# Reshaping a minibinder against an AraC family regulator

The target was an AraC family transcriptional regulator from Apibacter adventoris, possibly a single domain of it: MKLSVIREVRTNNFNDSEIINKIQTLWNDSMQDIQKLNYKGNIYGVYHKYESNYKGDYTVSIMIEDNKKGIELSLENYKIFNEEKTDKESVFLTWHKIWKLEEDGKLHRAYTYDFEKYDPSGRIEIYIKEK

The starting binder was a 72-residue minibinder: NSSFYDPELIQLMISFLMKEMEEIKGEKVPEMSDEEKEELIQEIAEEFKEEANIDDEDKNSFIRVLREIFFQ

The predicted pose of the binder on its target:
């Protein structure tokens, strides 16, 4: 799969006092750029460049499919989480489930590239890279 | 950009819950009474509403997911 970056930001869930502003600005500006491109495909919220695990610094990038300028992302060794209902509550609860599986030793995360895939119909899938 | 997916809000809710759970790690949420859990949920959600400048509908959505987590 070939993806190109629209915008990205580096943050930390626990230690960045600017995280709310960073995330709000990231999505707002990225969606404006995507609209200007007249892009109608899948949009990706990509978590990568992890310092460590979910407690460390990471980069979140908004990406789109781009066969010309995109970089290749292999889909090998991904666990895919999708919900029949694709509302914000379901997606949030899916992330909570992922953390519980990891804490319980039932999911072994690689912490390379993980992403949320937003398709044009409103379907949301979460891709977690396994070791 | 509050799309019908609302990915901005989802990510903010995730990061905020992670921070709150780290702050309360010294306490065992499963051992809290139902009243204590509900009070904590309301405090977390109100703080999120203030920091993220969201409306009551989005705050209530966060309350619902917090209940799913804390009463399981």
């Amino acid at each position: 799969m070939k993806l190109s970056v629209i915008r990205e930001v580096r943050t930390n869930n626990f230690n960045d006092s600017e995280i709310i502003n960073k995330i709000q600005t990231l999505w707002n500006d990225s969606m404006q750029d995507i609209q200007k491109l007249n892009y109608k495909g899948n949009i990706y919220g990509v978590y990568h460049k992890y310092e460590s695990n979910y407690k460390g610094d990471y980069t979140v990038s908004i990406m789109i499919e781009d066969n010309k300028k995109g970089i290749e992302l292999s889909l090998e060794n991904y666990k895919i989480f999708n919900e029949e209902k694709t509302d914000k509550e379901s997606v949030f609860l899916t992330w909570h489930k992922i953390w519980k599986l990891e804490e319980d030793g039932k999911l072994h995360r690689a912490y390379t590239y993980d992403f949320e895939k937003y398709d044009p119909s409103g379907r949301i899938e979460i891709y977690i890279k396994e070791k | 950009n509050s799309s019908f997916y609302d990915p901005e809000l989802i990510q903010l809710m995730i990061s905020f819950l992670m921070k709150e759970m780290e702050e309360i790690k010294g306490e065992k949420v499963p051992e809290m009474s139902d009243e204590e859990k509900e009070e904590l949920i309301q405090e977390i959600a109100e703080e999120f509403k203030e920091e993220a400048n969201i409306d009551d509908e989005d705050k209530n959505s966060f309350i619902r997911v917090l209940r799913e987590i804390f009463f399981q």

The site combined an aromatic patch on the target (Phe92, Trp95, Trp99), the neighboring charges Lys88 and Glu89, and a helix bearing Ile20, Ile23 and Trp27. The binder met it mainly with helices 1 and 4.

All structures and binding outcomes here were predicted from modeled complexes, not measured. Each step mutated the baseline, the best binder so far, which changed only when a variant surpassed it.

## Step 1: Ile14Leu

When the binder took on Ile14Leu, the predicted result was improved binding, and the variant became the baseline. Both side chains lay against target Phe92, Trp95 and Trp99. Leucine may have fitted these rings better or favored helix 1, since it branches farther from the backbone.

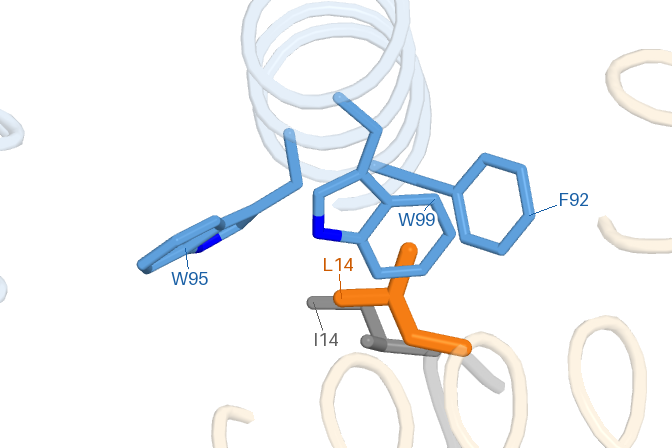
Ile14Leu beside target Phe92, Trp95 and Trp99, with the old side chain gray, the new one orange and target residues blue. Each close-up shows one of several predicted models, with close polar atoms joined by dashes; only those that persist from model to model count as bonds in the text.

## Step 2: Met18Glu

The Met18Glu variant underperformed the baseline in predicted binding. Methionine in helix 1 had touched target Asn13, Phe14, Tyr54 and Trp99. Glutamate hydrogen-bonded to Asn13 but left Phe14, and its short, charged side chain probably suited the aromatic surroundings poorly.

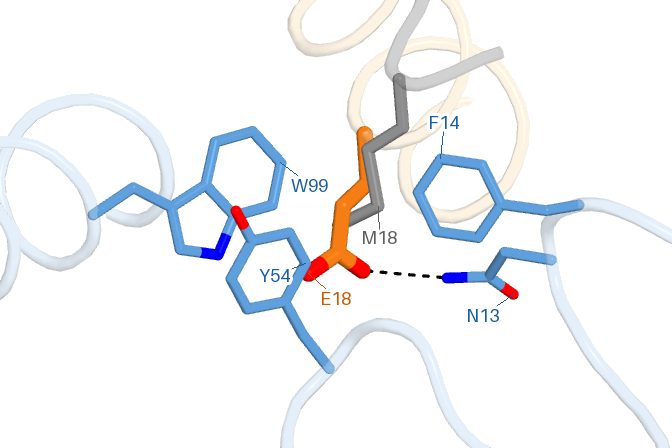
Met18Glu with target Asn13, Phe14, Tyr54 and Trp99.

## Step 3: Ile69Leu

With Ile69Leu, modeled engagement with the target was severely impaired. Isoleucine in helix 4 had reached target Phe92, Leu93 and His96, whereas leucine missed Phe92. The two are equal in size, so shape apparently mattered.

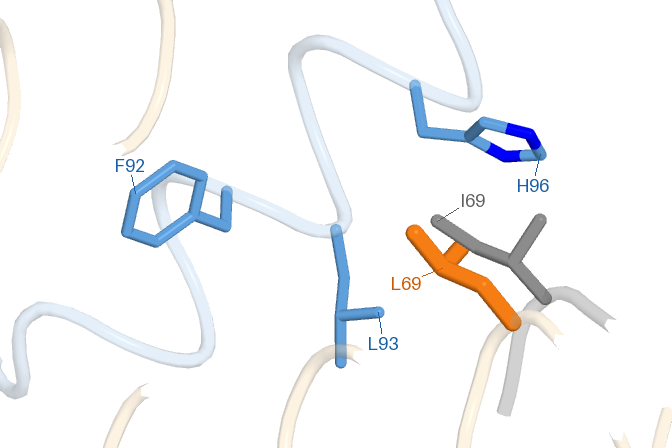
Ile69Leu with target Phe92, Leu93 and His96.

## Step 4: Glu8Leu + Gln72Ala

Once the binder acquired Glu8Leu + Gln72Ala, the complex was predicted to be less stable. Leucine kept glutamate's contacts with target Ile23 and Trp27 and added Gln24, while alanine gave up a faint touch on target His96. These contacts did not explain the decline.

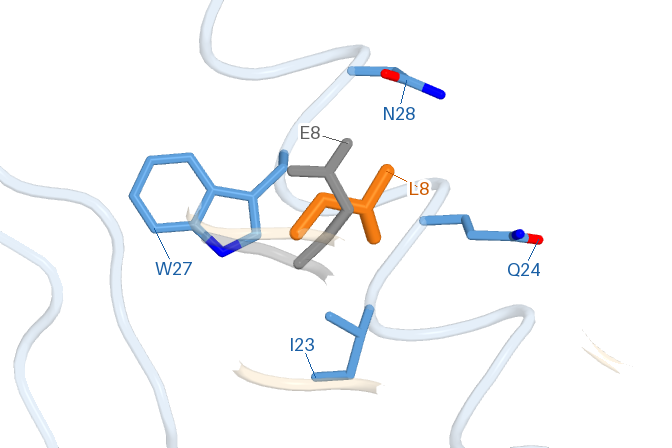
Glu8Leu with target Ile23, Gln24, Trp27 and Asn28.

## Step 5: Lys19Tyr + Glu51Asp

For Lys19Tyr + Glu51Asp, computed binding was lower. Tyrosine settled against target Phe14 and aspartate against target Ile20, both previously only grazed. Elsewhere, binder Leu12 lost target Ile19, and hydrogen bonds shifted. Neither mutation could be blamed alone.

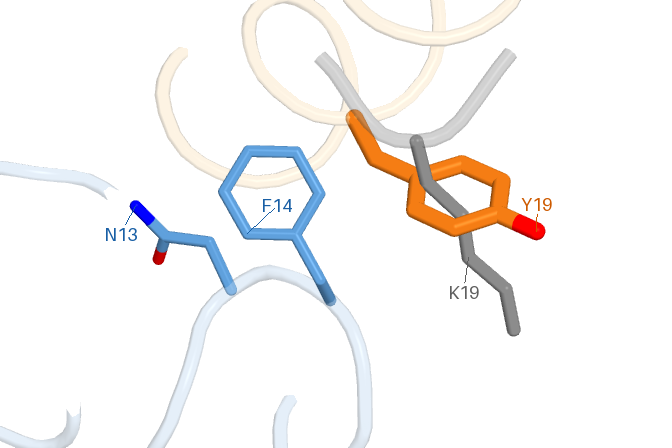
Lys19Tyr with target Asn13 and Phe14.

## Step 6: Ser61Phe + Ile69Val

When the binder took on Ser61Phe + Ile69Val, the predicted result was a loss of binding. Phenylalanine spread across target Lys88, Glu89 and Phe92 but sacrificed serine's hydrogen bond to Glu89. The smaller valine kept only target His96, losing Phe92 as leucine had, and Leu93 too. Either loss could have contributed.

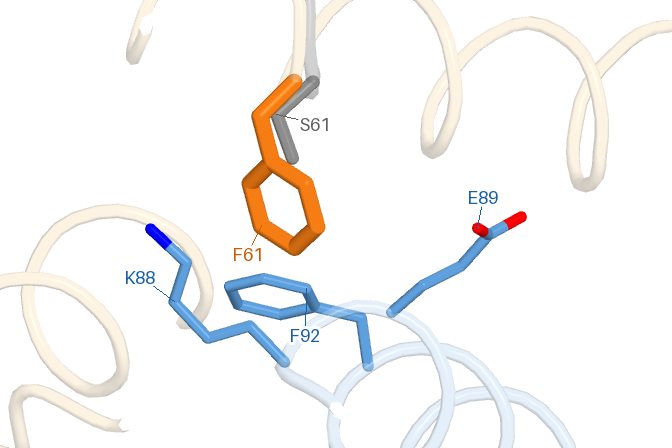
Ser61Phe with target Lys88, Glu89 and Phe92.

## Step 7: Asp6Asn

The Asp6Asn variant fell short of the baseline in modeled binding. Aspartate in helix 1 had rested against target Lys88, while asparagine made no lasting contact. The two are similar in shape, which suggested that the negative charge had attracted the lysine.

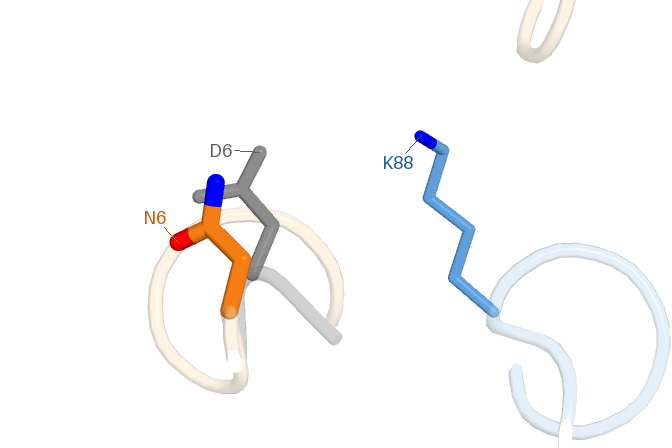
Asp6Asn with target Lys88.

## Step 8: Arg64Asp

With Arg64Asp, predicted engagement was greatly impaired. Arginine in helix 4 had lain along target Glu89 and formed a salt bridge with it. Aspartate put a negative charge there instead, probably turning attraction into repulsion.

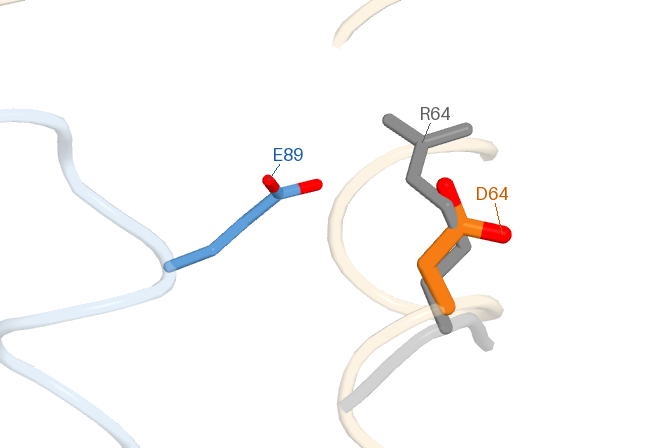
Arg64Asp with target Glu89.

## Step 9: Leu17Ile

Once the binder acquired Leu17Ile, the modeled complex was less stable. Both residues touched target Phe92, so the direct contacts offered no explanation. Branching next to the backbone may have nudged helix 1, where binder Leu12 and Ser15 lost contacts.

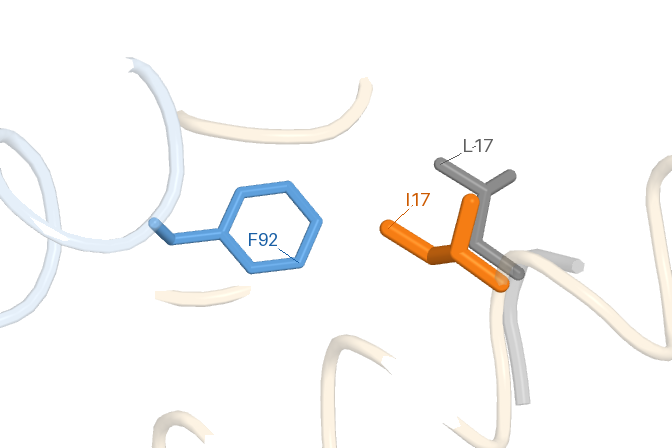
Leu17Ile with target Phe92.

## Step 10: Glu8Pro + Leu12Met

For Glu8Pro + Leu12Met, predicted binding was lower. Proline kept target Trp27 but lost Ile23, and methionine kept target Ile20, Ile23 and Gln24 but lost Ile19. Proline also lacks a backbone hydrogen-bond donor and may have strained helix 1, though the mutations were not tested separately.

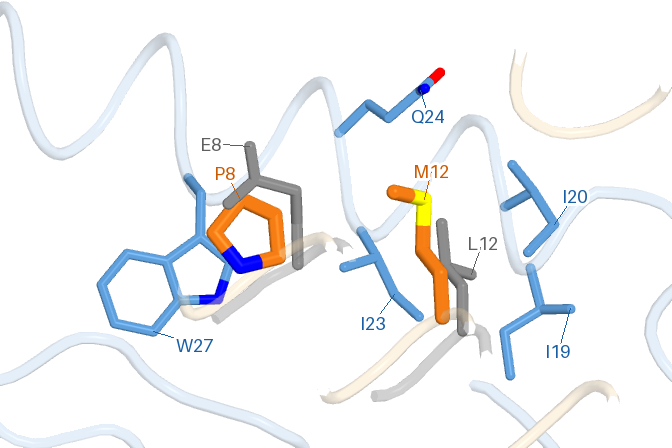
Glu8Pro + Leu12Met with target Ile19, Ile20, Ile23, Gln24 and Trp27.

## Step 11: Leu17Tyr + Met18Arg

When the binder took on Leu17Tyr + Met18Arg, the predicted result was improved binding, and the pair entered the baseline. Leucine had touched only target Phe92, whereas tyrosine also reached Trp99 and His96, hydrogen-bonding to the latter.

Arginine gave up target Asn13 but kept Phe14, Tyr54 and Trp99. Unlike glutamate, it offered a long side chain with a positive tip, chemistry that suits aromatic faces. Binder Gln11 also gained hydrogen bonds to target Trp27 and Tyr47. The credit belonged to the pair jointly.

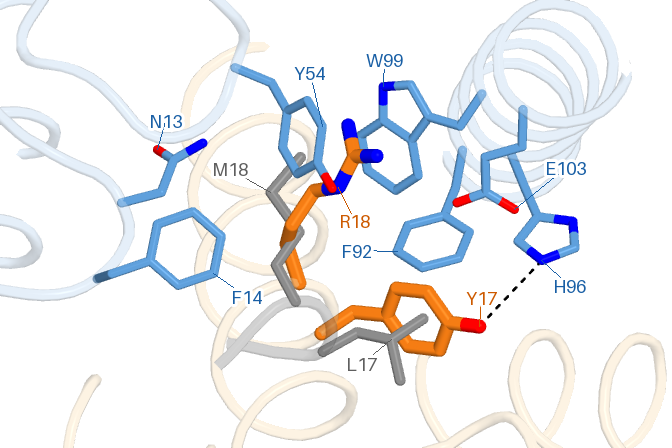
Leu17Tyr + Met18Arg with target Phe14, Tyr54, Phe92, His96 and Trp99.

## Step 12: Tyr17Asp

The Tyr17Asp variant greatly underperformed the baseline in predicted binding and could not be placed reliably on the target. Replacing the ring that had spanned target Phe92, His96 and Trp99 with a small charged group probably removed an anchor.

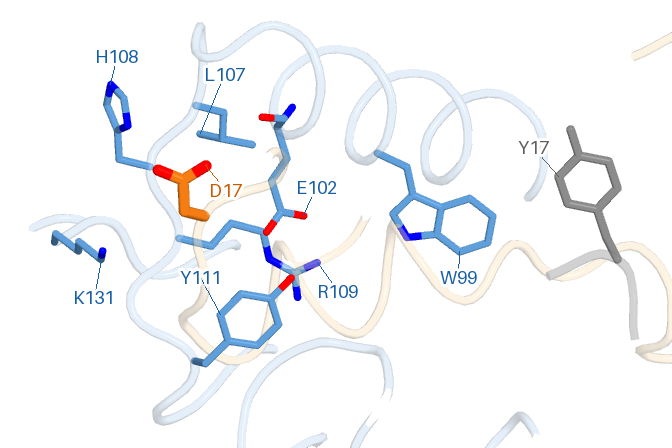
Tyr17Asp laid onto the earlier design's pose, with target Trp99, Glu102, Leu107 and Arg109.

## Step 13: Phe4Ile + Met13Asn

With Phe4Ile + Met13Asn, computed engagement was sharply impaired. Isoleucine touched target Thr86, where phenylalanine had held no stable contact in this baseline. Asparagine still met target Phe92, but binder Tyr17 lost its hydrogen bond to target His96. A polar amide against Phe92 was a plausible cause, though not isolated.

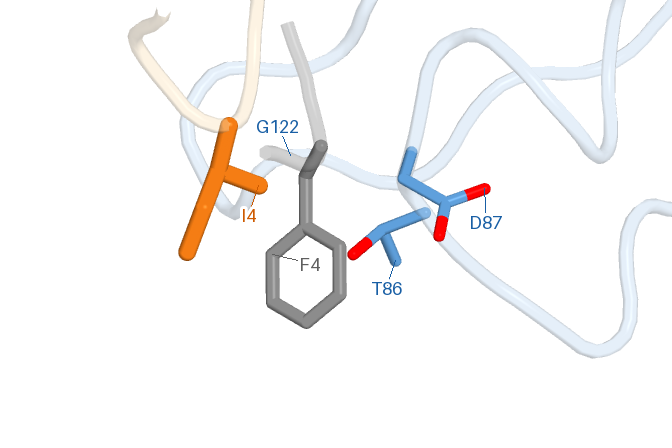
Phe4Ile with target Thr86, Asp87 and Gly122.

## Step 14: Phe4Lys + Leu12Phe

Once the binder acquired Phe4Lys + Leu12Phe, the complex was predicted to be far less stable. Position 4 still lacked a lasting contact, and Phe12 kept leucine's target partners Ile20, Ile23 and Gln24. However, binder Gln11 lost target Trp27, and binder Tyr5 lost target Ile124. The bulkier ring may have displaced helix 1, or losing Phe4 may have mattered indirectly.

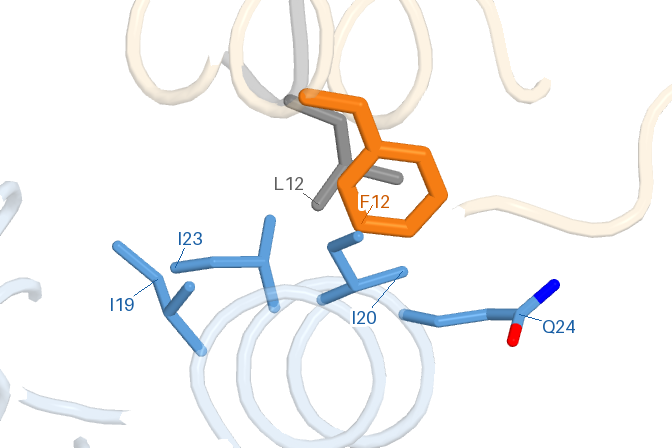
Leu12Phe with target Ile19, Ile20, Ile23 and Gln24.

## Step 15: Pro7Gly

For Pro7Gly, predicted binding was higher, and the mutation joined the baseline. Proline had pressed against target Trp27 and Tyr118, which glycine only brushed. Yet binder Ser3 now reached target Gly122, Asp6 met target Lys88, and Gln11 hydrogen-bonded to target Glu116. Removing the rigid ring probably let the start of helix 1 resettle.

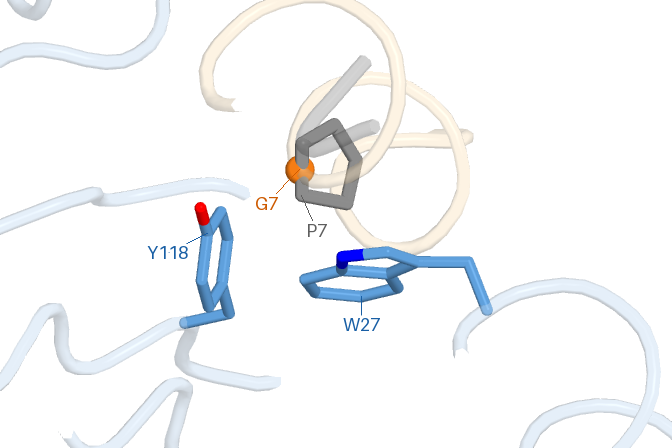
Pro7Gly with target Trp27 and Tyr118.

## Step 16: Leu14Ile + Asp34Ser

When the binder took on Leu14Ile + Asp34Ser, the predicted result was essentially unchanged binding, so the baseline stayed. Isoleucine kept target Phe92, Trp95 and Trp99, and position 34 in helix 3 had no stable target contact either way. Leucine's earlier advantage may have depended on context, or serine may have offset its loss.

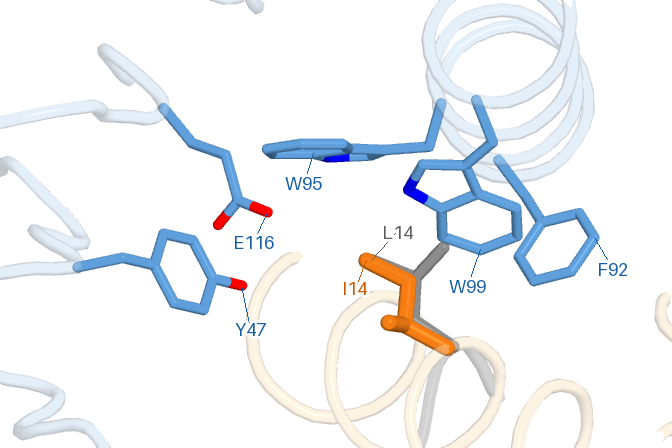
Leu14Ile with target Tyr47, Phe92, Trp95, Trp99 and Glu116.

## The resulting binder

The best design came from step 15 and carried Pro7Gly + Ile14Leu + Leu17Tyr + Met18Arg: NSSFYDGELIQLMLSFYRKEMEEIKGEKVPEMSDEEKEELIQEIAEEFKEEANIDDEDKNSFIRVLREIFFQ

Its predicted binding was far better than the starting binder's, and its interface was modeled with confidence.

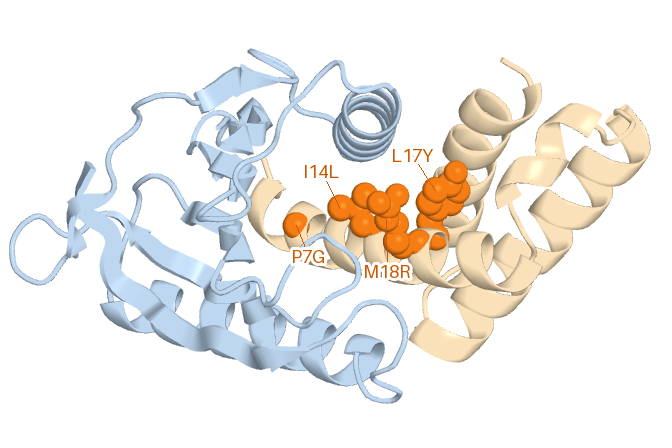
The final complex, with the target pale blue, the binder pale orange and side chains that differ from the start as orange spheres.

## What the predictions favored

The predictions favored covering the target's aromatic patch around Phe92 and Trp99. On the binder, that meant leucine or isoleucine at 14, tyrosine at 17 paired with arginine at 18, and isoleucine at 69. Methionine at 13 and leucine at 12 remained preferred, although their replacements came only in double mutants.

Around this core, the models favored complementary charges: binder Asp6 by target Lys88, and binder Arg64 by target Glu89, which binder Ser61 also hydrogen-bonded. Glycine at 7 appeared to help binder Gln11 reach target Glu116 alongside Trp27 and Tyr47.

The predictions argued against acidic residues at binder positions 17, 18 and 64, against neutralizing Asp6, and against assuming that leucine and isoleucine were interchangeable at 17 or 69. Extra contacts at the margins did not by themselves improve predicted binding.